# Nanobody substitutions against a DUF4926 domain-containing protein

The target is a DUF4926 domain-containing protein from Planctomycetia.

Target sequence: MPAYDLQKAEDLKRTWTDRLVMAKADKPELKRFEGKVGRVVTVNWSGKALVDFSDGAWYDIPASEEYLTPLAPDDPNRAKYDPKANSAQAHPERKS

Starting nanobody, numbered sequentially along the chain: QVQLVESGGGLVQPRGSLRLSCAASGFTSSIFQMSWYRQAPGKEREMVSTILFFLDLTNYSDSVKGRFTISRDNAKNTVYLHMNSLKPEDTAVYYCNADDPEGDPWGQGTQVTVSS

Predicted starting complex, target first:
């Protein structure tokens, strides 16, 4: 049975976490994100980036340059990201 | 084979509450991430909430934030969606989804109907 490739996932997490990205809108499933800038919250064990486009949701997008374009430090599009939209939170209802 | 089973849907009056459950089985290892989505008739499926098990982090769409709470029980691979202050616009089939190396398995869905 296939299993997670945890080493690959960890490598992708180090590469992609906290980066600002734009989705490759030439893919039909990513067209809705055209022109938006997101932040990679983390990479899950299947190698998908969880991307926060500042709308309150995290979107699972493969962590690769086929799907995401990381923004260079001097890219003017970086100003489009709203850092107050970070939605990662510990939730108080998690009781043992 | 990975399987997801949603339960707990039903008919409820506005401002009522409901708890949905999603049980995952058939995984060979622990699950990192589970999510709730919903789809109303004639609309696209939308994300409702996500929980990351090992980071103890949660996220909610703006449409449900403050009203819904995602949680896991101490037995692994099961999550809940606690739905409060329900509105007619919350009427939908609710699906859970889990991160899986062979694809993104979906459950069969559970109907939530909020009537006047």
């Amino acid at each position: 049975m296939p299993a997670y490739d945890l080493q690959k996932a960890e490598d992708l997490k180090r590469t992609w976490t906290d980066r600002l990205v734009m989705a490759k809108a030439d893919k039909p499933e990513l067209k809705r994100f055209e022109g938006k800038v997101g932040r990679v919250v983390t990479v899950n064990w299947s190698g998908k980036a969880l991307v926060d486009f500042s709308d309150g949701a995290w979107y699972d997008i493969p962590a690769s340059e086929e799907y995401l374009t990381p923004l260079a430090p001097d890219d003017p599009n970086r100003a489009k990201y709203d850092p107050k939209a970070n939605s990662a939170q510990a939730h108080p209802e998690r009781k043992s | 084979q990975v399987q997801l089973v949603e339960s707990g849907g039903g008919l409820v009056q506005p401002r009522g509450s409901l708890r949905l459950s999603c049980a995952a089985s058939g995984f060979t290892s622990s699950i990192f991430q589970m999510s709730w989505y919903r789809q109303a008739p004639g609309k696209e499926r939308e994300m409702v909430s996500t929980i990351l098990f090992f980071l103890d982090l949660t996220n909610y769409s703006d449409s449900v934030k403050g009203r819904f709470t995602i949680s896991r029980d101490n037995a692994k691979n099961t999550v809940y969606l606690h739905m409060n202050s329900l509105k007619p616009e919350d009427t939908a089939v609710y699906y859970c989804n889990a991160d899986d190396p062979e694809g993104d398995p979906w459950g069969q869905g559970t109907q939530v109907t909020v009537s006047s």

All structures and binding effects here are computed, not measured.

## p.Phe27Tyr/p.Asn59Leu

Q: The nanobody's Phe27, in CDR1, grazes target Tyr4. Its Asn59, in CDR2, hydrogen-bonds to the backbone of target Gly56 and rests against target Trp58. How do tyrosine and leucine fare in their places?

A: The pair is predicted to diminish binding, and no reliable pose emerges. Leucine's side chain cannot hydrogen-bond, which may matter, but either substitution could be responsible. The starting design remains the baseline.

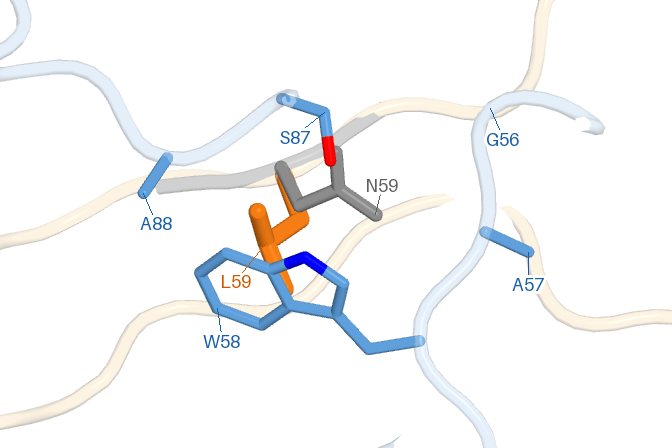
p.Asn59Leu overlaid on the baseline pose near target Gly56 and Trp58, with the old side chain gray, the new one orange and target residues blue. Each close-up shows one of several predicted models, with close polar atoms joined by dashes; only those that persist from model to model count as bonds in the text.

## p.Leu55Ile/p.Asn59Asp

Q: Leu55, in CDR2, only brushes target Thr42. What if it becomes isoleucine while Asn59, beside target Gly56, becomes aspartate?

A: The calculation disfavors this mutant and cannot place it with confidence. Aspartate keeps asparagine's shape but cannot donate a hydrogen bond, a possible cost that is inseparable here from the isoleucine's effect.

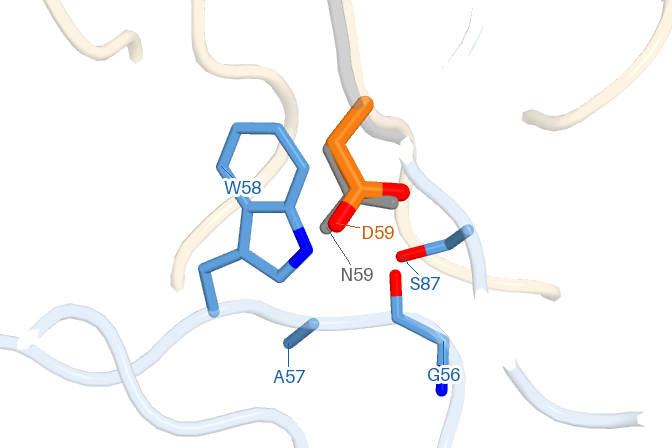
p.Asn59Asp overlaid on the baseline pose beside target Gly56, Ala57 and Trp58.

## p.Asp99His/p.Glu102Tyr

Q: In CDR3, Asp99 hydrogen-bonds to target Asn44 and Ser46 and, through its backbone, to target Tyr4. Glu102 lies against target Pro2. Can histidine and tyrosine replace these acids?

A: Together they are predicted to be harmful, leaving the pose uncertain. Disruption of Asp99's hydrogen bonds is a plausible cause, though Tyr102 may contribute.

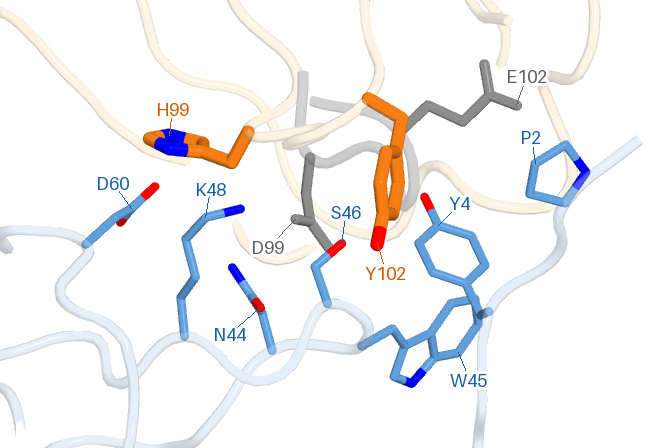
p.Asp99His/p.Glu102Tyr overlaid on the baseline pose near target Pro2, Tyr4, Asn44 and Ser46.

## p.Asp99Tyr

Q: What does tyrosine alone do at position 99, where aspartate bonds to target Asn44 and Ser46?

A: It is predicted to diminish binding, and no dependable complex results. A bulky, neutral ring probably cannot reproduce the short hydrogen bonds of a compact carboxylate.

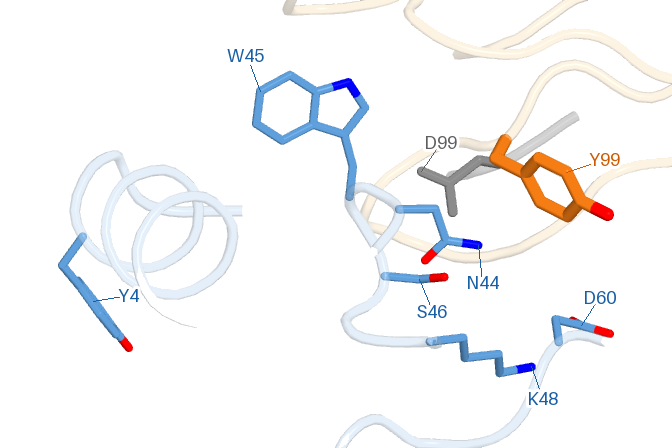
p.Asp99Tyr among target Tyr4, Asn44, Ser46 and Lys48.

## p.Ser29Met/p.Asp99Asn

Q: Ser29, in CDR1, makes glancing contact with target Tyr4. How does methionine do there, with asparagine taking Asp99's place beside target Asn44 and Ser46?

A: This combination is disfavored by the calculation, with its placement unresolved. Asparagine preserves size but removes charge, so the charge may count, although Met29 clouds that inference.

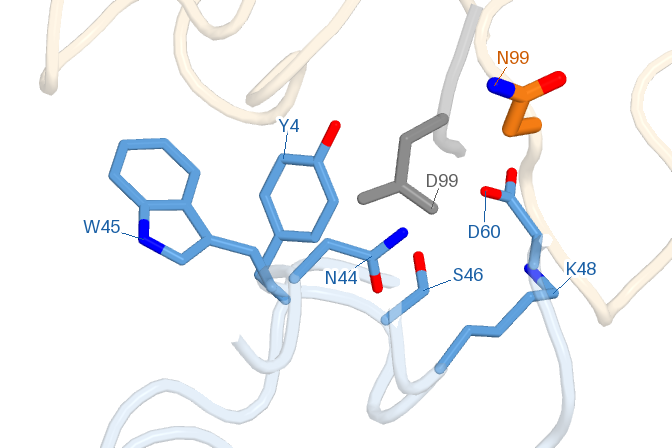
p.Asp99Asn overlaid on the baseline pose near target Asn44, Ser46 and Lys48.

## p.Ser29Val

Q: And if the only change is valine for Ser29, at the edge of target Tyr4?

A: Valine is predicted to be harmful, and the model finds no convincing pose. Serine's faint contact does not explain this. The CDR1 loop may prefer a small polar residue, which would also fit the methionine mutant.

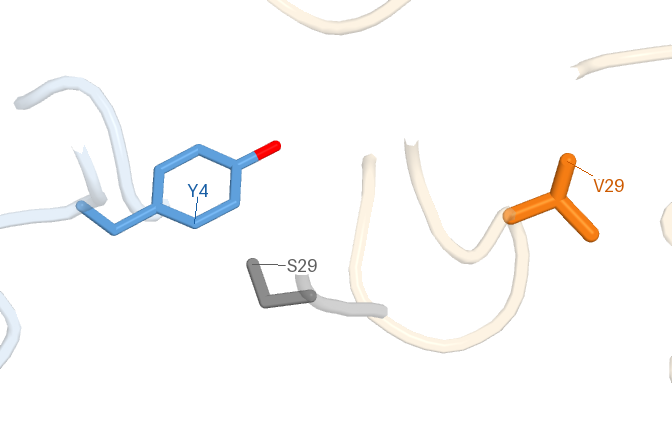
p.Ser29Val overlaid on the baseline pose next to target Tyr4.

## p.Leu55Glu

Q: Leu55 hardly engages the target beyond skimming Thr42. What happens with a negatively charged glutamate there?

A: Glutamate is predicted to boost binding greatly, and this mutant becomes the baseline. Glu55 forms a salt bridge with Lys13, in a target helix, so the gain likely comes from turning an underused hydrophobic position into a charge partner.

The pose also shifts. The nanobody's Ser30 gains a backbone hydrogen bond to target Tyr4, Phe32 meets that same tyrosine, and framework Glu44 reaches target Arg32. Phe32 and Asp99 no longer pack against target Asn44, and Asp99 loses its bond to the backbone of target Ser46.

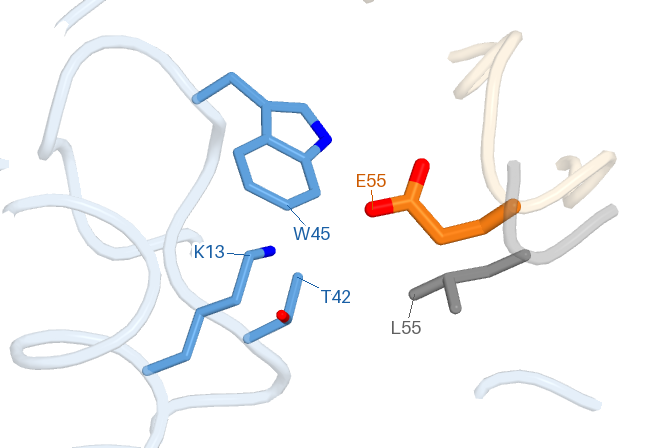
p.Leu55Glu with target Lys13, Thr42 and Trp45.

## p.Asp100Gly

Q: Asp100, in CDR3, lightly touches target Tyr4 and Ser46. What does removing its side chain do?

A: The substitution is predicted to be harmless but no real help, so the baseline keeps Asp100. Gly100 still grazes target Ser46. Phe32 picks up target Ser46 and Asp99 leans on target Lys48, while Ser30, Gln33 and Thr50 lose contacts with target Tyr4, Leu50 and Trp58, respectively. This aspartate seems to contribute little.

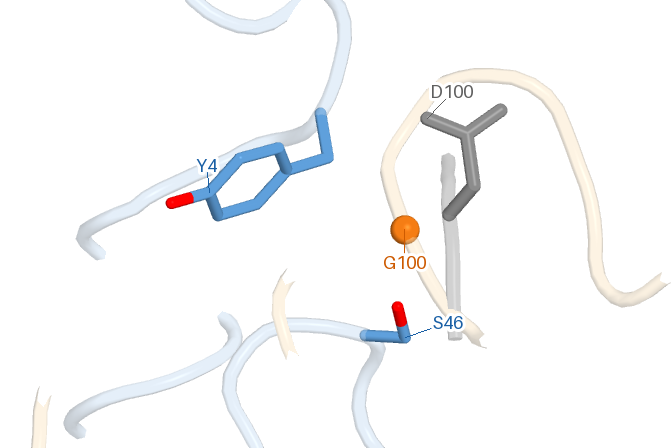
p.Asp100Gly beside target Tyr4 and Ser46.

## p.Pro101Ile

Q: Pro101, in CDR3, sits against Ala3 and Tyr4 near the target's N-terminus. How does isoleucine compare?

A: The calculation strongly disfavors it and settles on no trustworthy pose. Isoleucine branches right beside the backbone, which may be awkward for this loop.

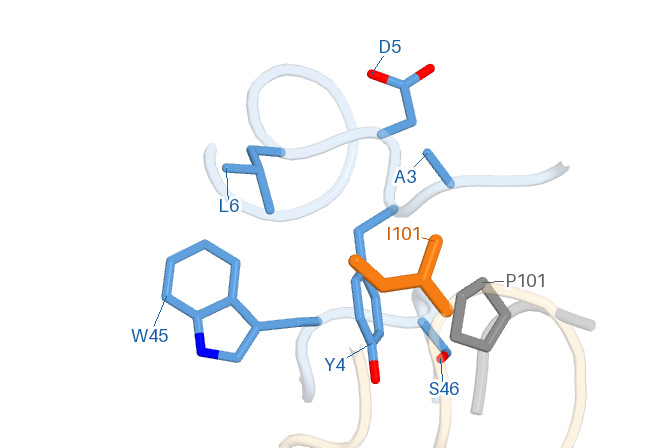
p.Pro101Ile overlaid on the baseline pose near target Ala3, Tyr4 and Ser46.

## p.Phe32Arg

Q: Phe32, in CDR1, lies against the aromatic target residues Tyr4 and Trp45. Can arginine fill that role?

A: Arginine is predicted to diminish binding sharply, with no well-defined complex. A flexible, charged side chain is probably a poor replacement for a flat hydrophobic ring on this patch.

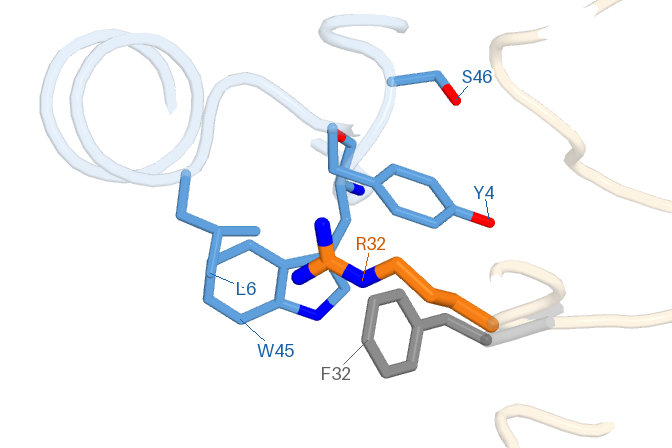
p.Phe32Arg overlaid on the baseline pose beside target Tyr4 and Trp45.

## p.Thr58Ser/p.Asp99Ser

Q: Thr58, in CDR2, has no lasting target contact. In the current baseline, Asp99 hydrogen-bonds to target Tyr4, Asn44 and Ser46 and forms a salt bridge with target Lys48, despite the like charge of target Asp60 nearby. What if both become serine?

A: The mutant is predicted to be very harmful, and its docking is uncertain. Serine cannot form the salt bridge, making position 99 the likelier culprit, though Ser58 is not tested alone.

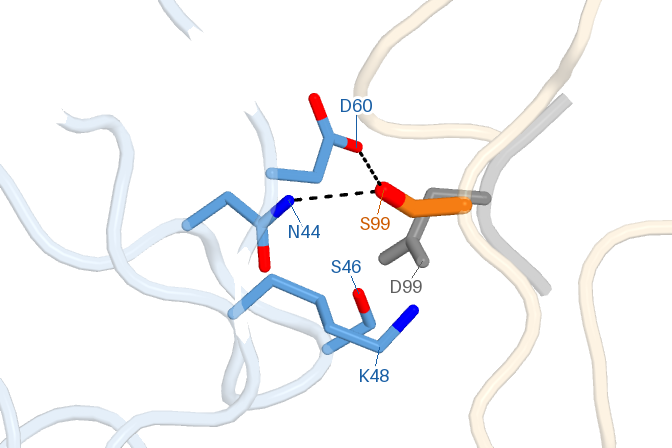
p.Asp99Ser with target Asn44, Ser46, Lys48 and Asp60.

## p.Asn59Ser/p.Asp99Thr

Q: Can serine and threonine stand in for Asn59, at target Gly56 and Trp58, and Asp99, at target Asn44, Ser46 and Lys48?

A: They are heavily disfavored by the calculation, which offers no credible pose. Hydroxyls can hydrogen-bond, but these may lack the reach, and threonine has no charge for the lysine. The two effects cannot be separated.

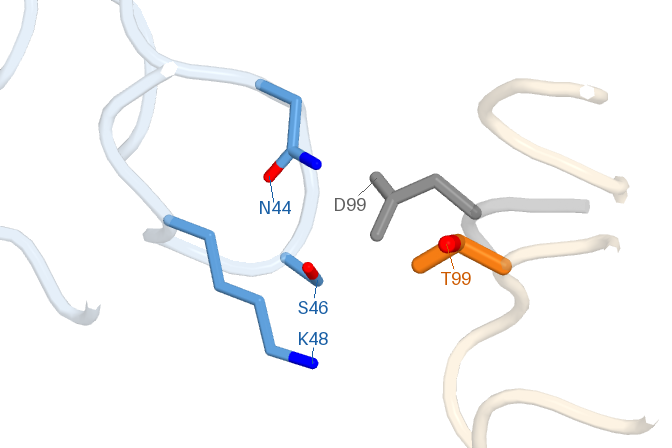
p.Asp99Thr near target Asn44, Ser46 and Lys48.

## p.Leu52Phe

Q: Leu52, in CDR2, nestles against Leu50 and Trp58 on the target's strand and adjoining loop. What does the larger phenylalanine do?

A: It is predicted to diminish binding severely, and the nanobody has no assured position. The site is hydrophobic but probably too snug for a rigid ring.

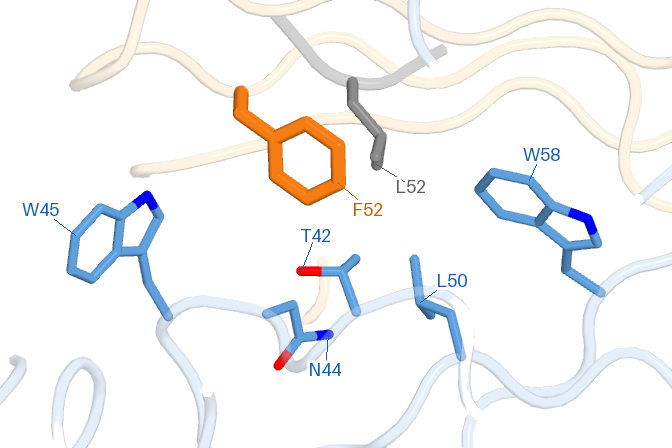
p.Leu52Phe with target Leu50, Trp58 and neighboring residues.

## p.Asn59Tyr

Q: Asn59 bonds to the backbone of target Gly56 and contacts target Trp58. How does tyrosine fare as a lone substitution?

A: Tyrosine is predicted to be very harmful, with no reliable arrangement found. Taken with the leucine, aspartate and serine mutants, this suggests that the target loop suits an amide of asparagine's particular length.

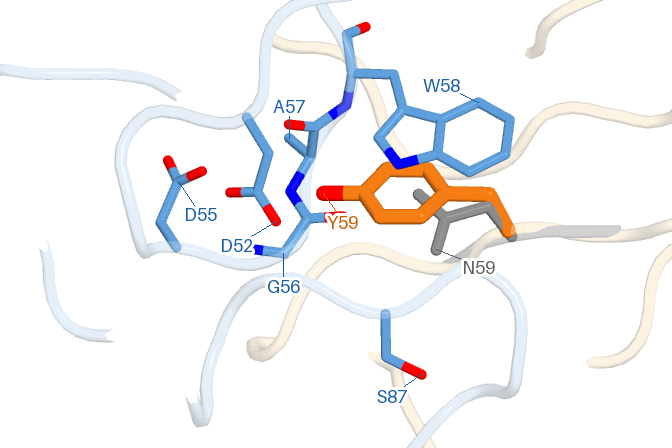
p.Asn59Tyr overlaid on the baseline pose near target Asp55, Gly56 and Trp58.

## p.Gln33Arg

Q: Gln33, in CDR1, hydrogen-bonds to target Asn44 and Asp60 and touches target Leu50. What about arginine?

A: The calculation strongly disfavors it, leaving the binding mode unclear. Although arginine could in principle pair with target Asp60, it may be too long here, and target Lys48 could repel it.

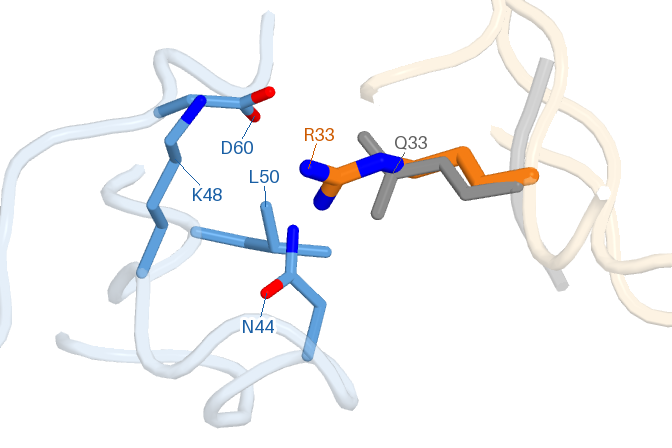
p.Gln33Arg overlaid on the baseline pose among target Asn44, Lys48, Leu50 and Asp60.

## p.Phe32Ile/p.Asp104Trp

Q: Phe32 contacts target Tyr4 and Trp45, while Asp104, in CDR3, forms a salt bridge with target Lys48. What follows from isoleucine and tryptophan at these positions?

A: The pair is predicted to diminish binding substantially. The pose moves, Ile32 retains only target Trp45, and Trp104 finds no steady partner. Asp99 loses its salt bridge to target Lys48 and its backbone bond to target Tyr4, and Gln33 leaves target Leu50. Losing both bridges to the lysine probably hurts, as may the reduced aromatic packing.

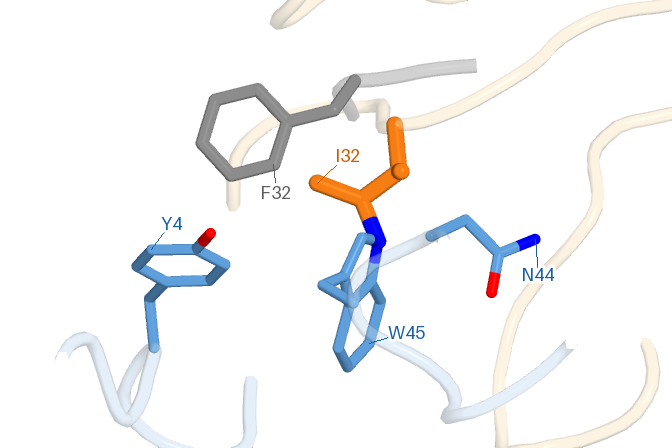
p.Phe32Ile beside target Tyr4, Asn44 and Trp45.

## p.Ile31Trp/p.Asp99Asn

Q: Ile31, in CDR1, just reaches target Tyr4. How does tryptophan do there, alongside asparagine for the Asp99 that pairs with target Lys48?

A: This mutant is predicted to be highly harmful and cannot be docked convincingly. Tryptophan's bulk may contribute, but the result fits a pattern: every mutant lacking the carboxylate at 99 falls behind its baseline.

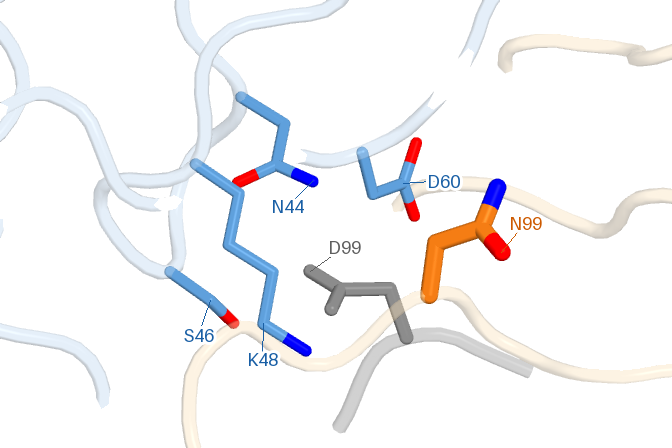
p.Asp99Asn overlaid on the baseline pose with target Asn44, Ser46, Lys48 and Asp60.

## p.Phe54Tyr/p.Pro101Met

Q: Phe54, in CDR2, rests on target Trp45, and Pro101 on target Ala3 and Tyr4. What do tyrosine and methionine do in their places?

A: The pair is favored by the calculation and becomes the baseline, retaining Glu55. Tyr54 now contacts target Met1, and Met101 contacts target Ser46. Glu55 adds packing against target Asn44 and a hydrogen bond to the backbone of target Trp45, while Phe32 gains target Ser46. Ser30 and Asp99 give up their backbone bonds to target Tyr4, and Gln33 loses target Leu50.

A closer fit around target residues 44 to 46 may outweigh those losses. Flexible methionine may also be accommodated where branched isoleucine is not, but neither substitution can be credited alone.

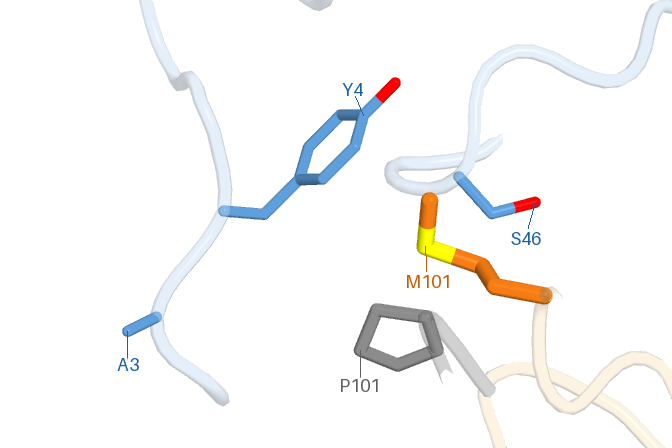
p.Pro101Met with target Ala3, Tyr4 and Ser46.

## p.Phe32Leu

Q: Phe32 now lies against target Trp45 and Ser46. How does leucine, hydrophobic but smaller, compare?

A: Leucine is predicted to diminish binding, so Phe32 stays. Leu32 touches the same target residues, but Glu55 loses its packing against target Asn44 and Trp45 and its bond to the Trp45 backbone. The ring may help seat this target loop, consistent with the arginine and isoleucine mutants.

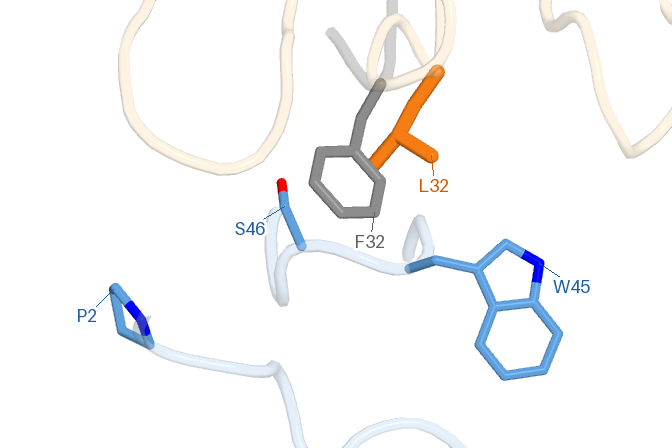
p.Phe32Leu near target Pro2, Trp45 and Ser46.

## The final design

The best design overall carries p.Phe54Tyr/p.Leu55Glu/p.Pro101Met. It is predicted to bind far better than the starting nanobody, with moderate confidence in the modelled interface.

Final sequence: QVQLVESGGGLVQPRGSLRLSCAASGFTSSIFQMSWYRQAPGKEREMVSTILFYEDLTNYSDSVKGRFTISRDNAKNTVYLHMNSLKPEDTAVYYCNADDMEGDPWGQGTQVTVSS

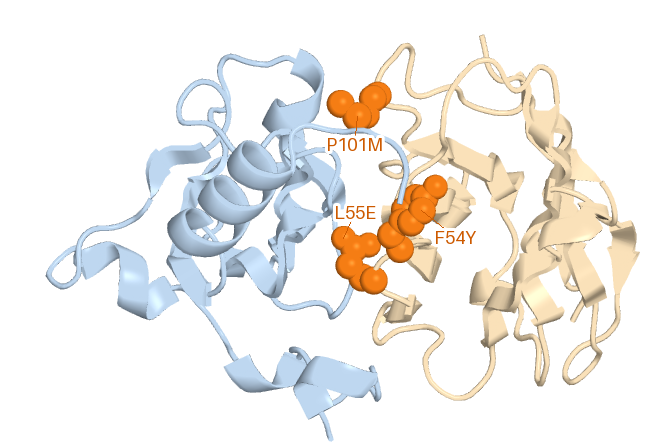
The whole final complex, with the target pale blue, the nanobody pale orange and side chains that differ from the start as orange spheres.

## What this target wants from a binder

The predictions favor acids facing the target's lysines: Glu55 for Lys13, and Asp99 and Asp104 for Lys48. Glu55 is the only substitution that improves predicted binding when tested alone. Asp99 also hydrogen-bonds to target Asn44 and Ser46, while the evidence for Asp104 comes from a double mutant.

They also favor fitted hydrophobic side chains and well-placed amides. Phe32 supplies a ring against target Trp45, and Leu52 a medium-sized aliphatic group against target Leu50 and Trp58. Gln33 bonds to target Asn44, and Asn59 to target Gly56 and Trp58. Tyr54 and Met101 are supported as a pair. In the final model, framework residues Tyr37, Met47, Ser61 and Asp62 extend the interface across target residues 55 to 60, though none is varied here.

The calculations argue against neutral residues at 99, arginine at 32 or 33, smaller aliphatic residues at 32, aromatic bulk at 52 or 59, valine at 29 and isoleucine at 101. Among the light contacts, Asp100 appears dispensable, and the largest predicted gain comes from giving position 55 a charge that complements the target.